# Design review: a nanobody against truncated hemoglobin GlbO

The starting design is a 118-residue nanobody that meets its target, the group 2 truncated hemoglobin GlbO from Actinomycetota, with all three CDRs and part of its framework.

Target sequence: MDGVSSGEQTATSFYQAVGGAETFHRLVAAFYREVAADEVLRPLYPEEDLGPAERRLRMFLEQYWGGPRTYSDERGHPRLRMRHMPFKVGPLERDAWLRAMRIAVAEIEPEVLDDQHRKQLLDYFEMAANSLMNSPF

Starting nanobody: EVKLVESGGGLVQPGGSLRLSCAASGFSLSGAIVGWYRQTPGKQRDLVADIIGEGNTGYGDSVKGRFTISRDNTKNTVYLQMNSLKPEDTAVYYCAAILSPESAHEYWGQGTQVTVSS

Backbone model:
């Protein structure tokens, strides 16, 4: 087991119920395709290669929804911490972020992401988008 | 201003208990991944416990069954209840909150010392 015990048998997690790693890989890949093409969003990511950002977001979402705890494990390592979106996020950026995420969620078919789970994800992303805007810089 | 403040550390005898608090000001811990980490001299910070939402918790193998992480959203605070403390639990304990999926909103406290000694 890793350094955090997450291997105990539990009821089906959200992560497992919606298809686990494959679904989150697809979701985050679709989101970053939208980021790369969006004139409002792209400047928020100063890196030329969005791959590391994609990996961090995927690990975060996987853990948030009951999957592997890789994100927390890696945040304990000082050299792997990534700290900064260097720009203030206002209503324009918040709306663009949420729109991109809604497009990404829409790519997941109903057989994988049913109405109930889809609503839970979208509600979470609305909250997350608002949190981005309220961050102090 | 935004900050996390750890408290509750101190000197305790083996077998004793302490309760650490991580209080956030300037932002809400609701929806965040909140973790407790510890660091001994010369080592990297190790994950001790984390909590997501109302009860999605994880623990390091060496503390499982002895430590309990919990959240009180009305006080915007996360707790680490540490029971049956051992000398090897001696470390600086840090609280971290990751509020946003984008990692840009990662917050760390300055740490609180826990010393387990006779």
């Amino acid at each position: 087991m890793d350094g955090v015990s997450s291997g105990e048998q539990t009821a089906t997690s959200f992560y497992q119920a919606v298809g686990g790693a494959e679904t989150f890989h697809r979701l985050v890949a679709a989101f970053y395709r939208e980021v790369a093409a969006d004139e409002v969003l792209r400047p928020l990511y100063p890196e030329e290669d969005l791959g590391p950002a994609e990996r961090r977001l995927r690990m975060f979402l996987e853990q948030y929804w009951g999957g592997p705890r890789t994100y927390s494990d890696e945040r304990g390592h000082p050299r792997l911490r990534m700290r900064h979106m260097p720009f203030k996020v206002g209503p324009l950026e918040r709306d663009a972020w949420l729109r991109a995420m809604r497009i990404a969620v829409a790519e997941i078919e109903p057989e994988v992401l049913d109405d109930q789970h889809r609503k839970q994800l979208l509600d979470y992303f609305e909250m997350a988008a608002n949190s981005l805007m309220n961050s102090p810089f | 201003e935004v900050k996390l403040v750890e408290s509750g550390g101190g000197l305790v005898q083996p077998g004793g208990s302490l309760r650490l608090s991580c209080a956030a000001s300037g932002f809400s811990l609701s929806g965040a991944i909140v973790g407790w980490y510890r660091q001994t001299p010369g080592k990297q910070r190790d994950l001790v416990a984390d909590i997501i939402g109302e009860g999605n918790t994880g623990y390091g193998d060496s503390v499982k069954g002895r430590f309990t992480i919990s959240r009180d959203n009305t006080k915007n605070t996360v707790y680490l209840q540490m029971n049956s403390l051992k000398p090897e639990d001696t470390a600086v304990y840090y609280c971290a909150a990751i509020l946003s999926p984008e990692s840009a909103h990662e917050y760390w406290g300055q740490g609180t010392q826990v010393t387990v000694s006779s």

Residues are numbered sequentially along each chain, not by an antibody scheme. The binder's I33, I52, I98 and P101 cover a largely hydrophobic patch that includes target L57, F60, Y64 and Y71. Binder D50 and E106 form salt bridges with target R69 and R75, respectively, and binder E102 hydrogen-bonds to target Y32 and Y45.

All structures and changes in binding here are predictions, not measurements. Each mutant is compared with the parent, the best design up to that point.

1. The D50Y mutation in CDR2 seems to hurt predicted binding. The parent's aspartate pairs with target R69 and hydrogen-bonds to target Q63 and S72. Tyrosine removes the charge and adds a large ring, which probably disrupts this polar cluster, although the mutant cannot be placed reliably on the target.

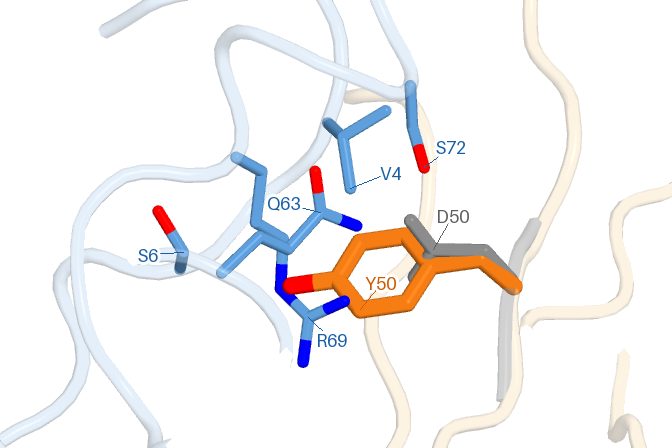
D50Y beside target Q63, R69 and S72, with the old side chain in gray, the new one in orange and target residues in blue. Here and below, any dashes link polar atoms that lie close in one sampled model; only those that persist from model to model count as bonds in the text.

2. If G58E in CDR2 is tested, it should come out behind the parent. The glycine only grazes target R69. An acid near that arginine might look attractive, but the mutant has no dependable modelled position. There may be too little room for a side chain, or the backbone may need glycine's flexibility.

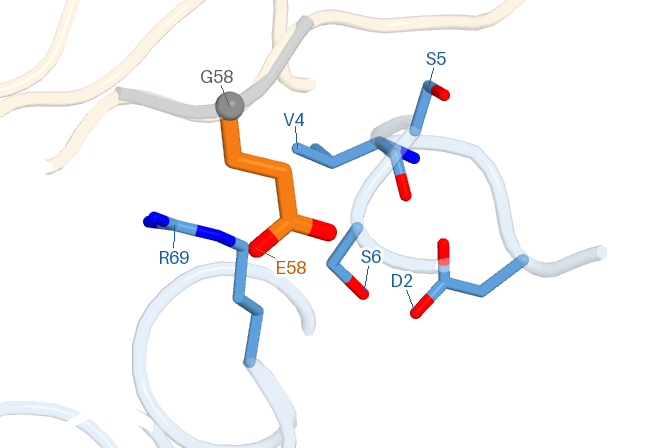
G58E with target R69 and the N-terminal residues D2, V4, S5 and S6.

3. The Y59N mutant, also in CDR2, is predicted to engage the target about as strongly as the parent. Neither side chain makes a lasting target contact, which probably explains the tolerance. Binder E102 loses its packing against target L132 at no evident cost, and the parent is kept.

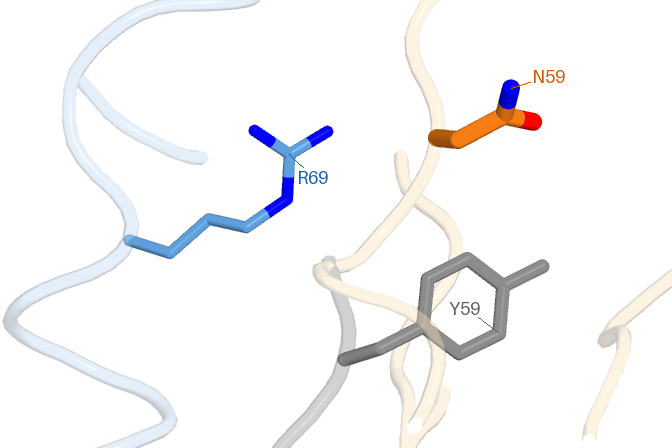
Y59N shown with target R69.

4. For P101N in CDR3, the prediction is a loss in affinity. Proline rests against target L57, F60 and A128, offering a nonpolar surface while restraining the loop. Asparagine is polar and more flexible, and either property could be responsible, since the mutant's placement is too uncertain to interpret.

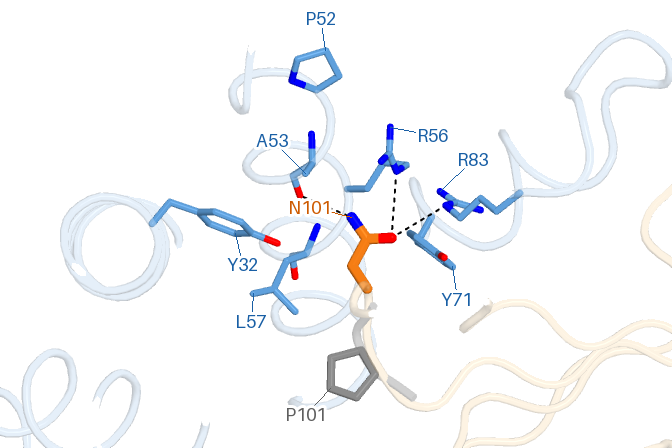
P101N among target Y32, R56, L57 and Y71.

5. The binder bearing E102V in CDR3 is expected to stick to the target about as well as the parent. Valine gives up the hydrogen bonds to target Y32 and Y45 and lies against target V89, W97, A129 and L132. Binder S100 also reaches target L132, while binder E106 loses its salt bridge. Nonpolar gains appear to offset polar losses, and E102 stays.

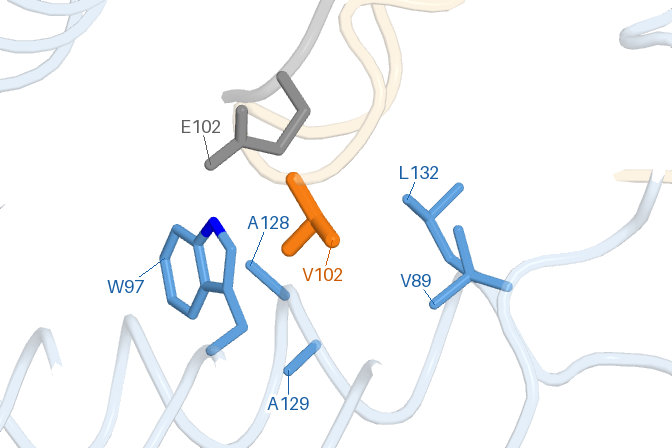
E102V with target V89, W97, A129 and L132.

6. The S103M mutation in CDR3 seems to do nothing for predicted binding. Serine has no steady partner, whereas methionine reaches target L44 and Y45. The binder shifts, giving its P101 a backbone hydrogen bond to target R56 and contact with target Y71, but costing its E102 both hydrogen bonds and the contact with target L132. The trade looks even, so the starting design remains the parent.

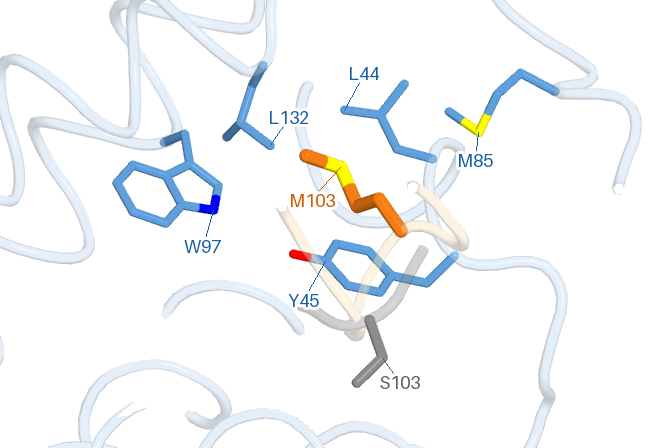
S103M with target L44, Y45 and M85.

7. If I52S in CDR2 is tested, it should come out far ahead of the parent. Isoleucine leans on target Q63 and Y64, while serine keeps the Y64 contact and hydrogen-bonds to that residue's backbone. Binder I33 now also touches target Y64, and binder E54 meets target Y64 and W65. A small hydroxyl side chain plausibly lets the loop settle closer while satisfying a backbone polar group. This mutant becomes the parent.

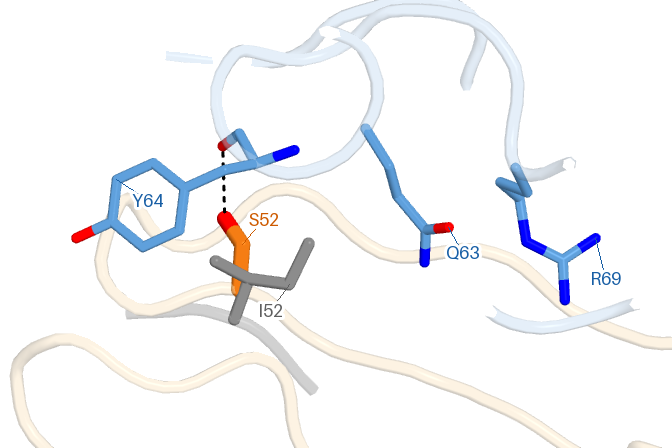
I52S beside target Q63, Y64 and R69.

8. The E102Y mutant is predicted to engage the target far less strongly than the parent. In this parent, the CDR3 glutamate hydrogen-bonds to target Y32, Y45 and W97. Tyrosine yields no trustworthy bound arrangement. Because valine is tolerated in the earlier parent, the ring's bulk is a likelier cause than loss of charge alone.

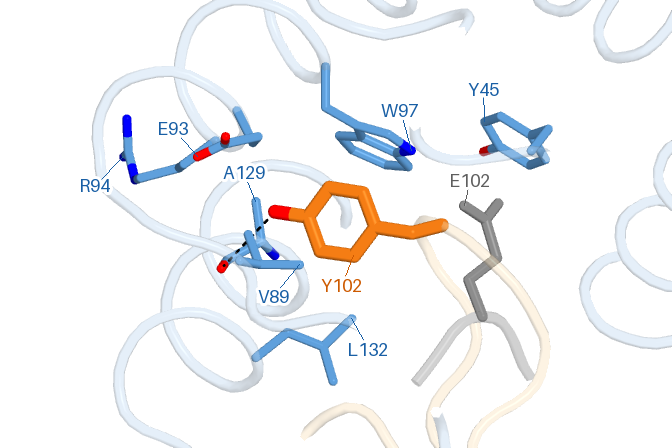
E102Y among target Y45, V89, W97 and L132.

9. For N56E in CDR2, the computed result is a loss in affinity. Both residues touch target G66, but only asparagine hydrogen-bonds to the backbone of target Y64. Its amide can donate a hydrogen to a backbone carbonyl and a glutamate carboxylate cannot, which probably accounts for the difference.

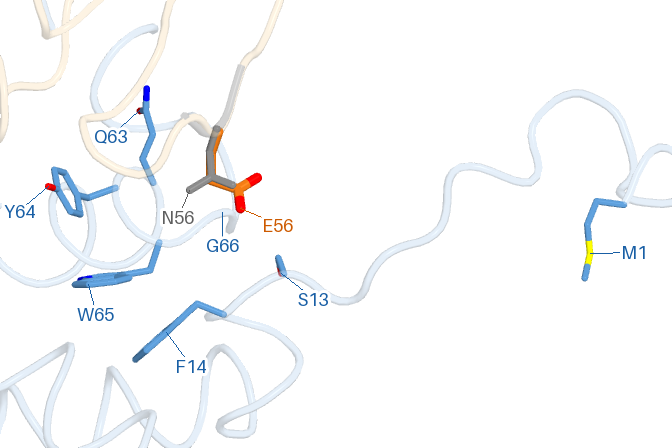
N56E beside target Y64, W65 and G66.

10. The binder bearing E102F is expected to stick to the target less well than the parent. Phenylalanine finds nonpolar partners in target F87, W97, A128, A129 and L132, and binder E106 gains contact with target R81. These apparently do not repay the cost of accommodating a ring while losing glutamate's hydrogen bonds.

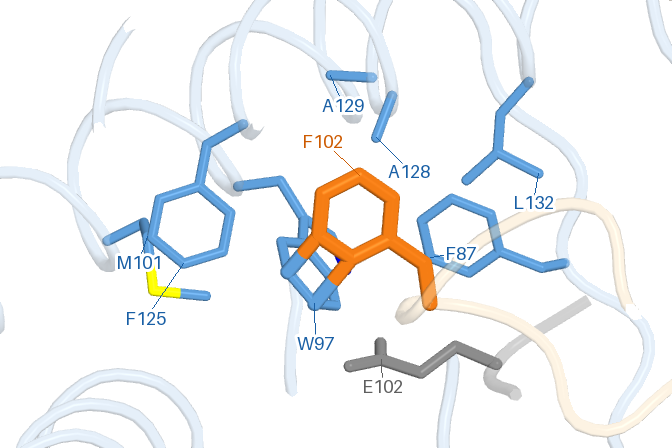
E102F among target F87, W97, A128, A129 and L132.

11. The G53V mutation in CDR2 seems to hurt predicted binding badly. The glycine follows binder S52 and just brushes target Y64. A branched side chain could crowd that tyrosine or distort the loop, but the mutant gives no reliable contacts to confirm either explanation.

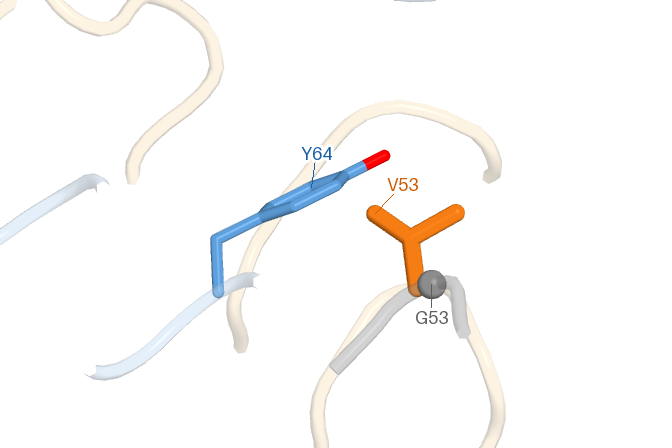
G53V shown with target Y64.

12. If E54A in CDR2 is tested, it should come out ahead of the parent. Alanine preserves the packing against target Y64 and W65, and the backbones of binder A54 and S30 both gain hydrogen bonds to Y64. Removing a long, charged side chain probably lets the loops fit this aromatic surface more closely. E54A is carried forward alongside I52S.

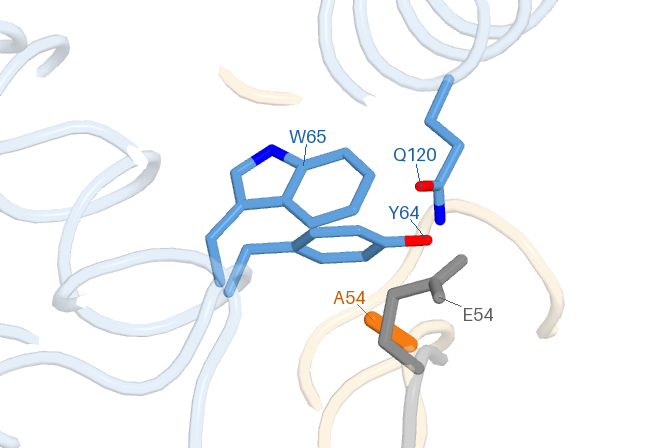
E54A with target Y64, W65 and Q120.

13. The A54D mutant is predicted to engage the target far less strongly than the parent. Aspartate still touches target W65 but loses both the packing and the backbone hydrogen bond with target Y64. Both acids fare worse than alanine here, suggesting that negative charge is unwelcome beside these rings.

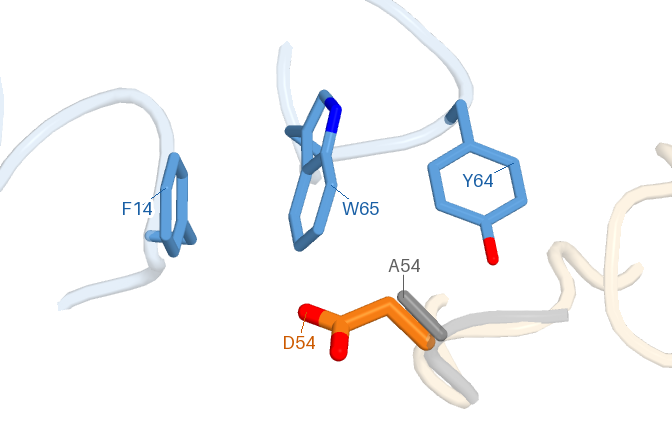
A54D with target F14, Y64 and W65.

14. For I33F in CDR1, the prediction is a gain in affinity. Phenylalanine keeps contact with target F60 and Q63 and exchanges target Y64 for Y71. The binder shifts: its G31 replaces S30 in bonding to target Y64, and its S100 hydrogen-bonds to the backbone of target A128 and touches target S131. Framework Y37 and L47 let go of target S72. The gain may come from the aromatic fit, the new seating or both, and this mutant becomes the parent.

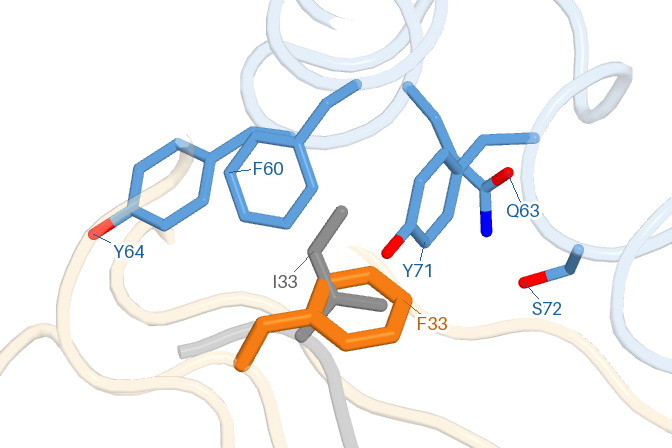
I33F among target F60, Q63, Y64 and Y71.

15. The binder bearing D50R in CDR2 is expected to stick to the target far worse than the parent. Arginine retains a hydrogen bond to target S72 and lies against target Q63 and R69, but the salt bridge with R69 gives way to two neighbouring positive charges. Together with D50Y, this suggests that the position needs its negative charge.

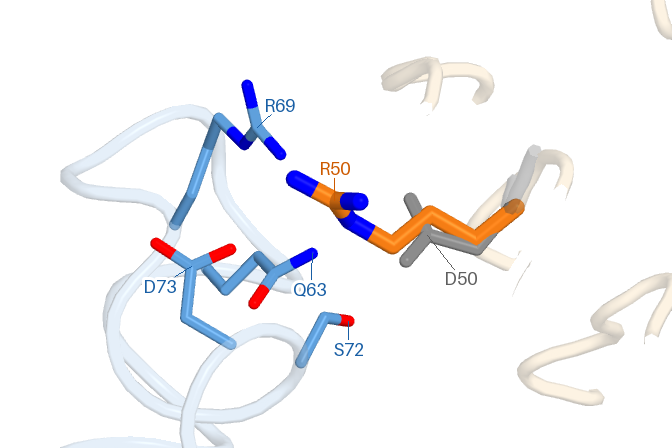
D50R beside target Q63, R69 and S72.

The best design overall carries I33F, I52S and E54A. It is predicted to bind far better than the start, and its interface is modelled with confidence.

Final nanobody: EVKLVESGGGLVQPGGSLRLSCAASGFSLSGAFVGWYRQTPGKQRDLVADISGAGNTGYGDSVKGRFTISRDNTKNTVYLQMNSLKPEDTAVYYCAAILSPESAHEYWGQGTQVTVSS

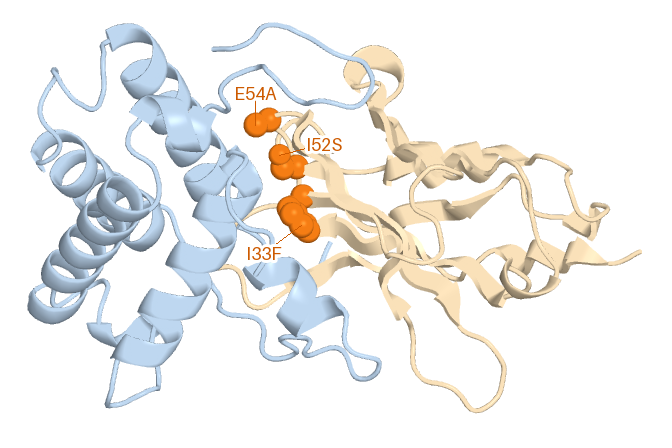
The final complex, with the target in pale blue, the binder in pale orange and the I33F, I52S and E54A side chains as orange spheres.

Around target Y64 and W65, the predictions favor a compact CDR2 with serine at binder position 52, glycine at 53 and alanine at 54, plus N56 to bond with the target backbone. On the patch formed by target L57, F60 and Y71, they favor an aromatic ring at binder position 33 and proline at 101. Binder I98 shares this patch, though no mutant tests it.

Acids are favored where they have specific partners: binder D50 with target R69, and binder E102 with target Y32, Y45 and W97, although valine at 102 comes out level in the starting design. Binder E106 pairs with target R75 but is not tested directly. The mutations tried at binder positions 59 and 103 offer no predicted gain. The predictions argue against tyrosine or arginine at 50, valine at 53, acids at 54, 56 or 58, asparagine at 101 and aromatic rings at 102.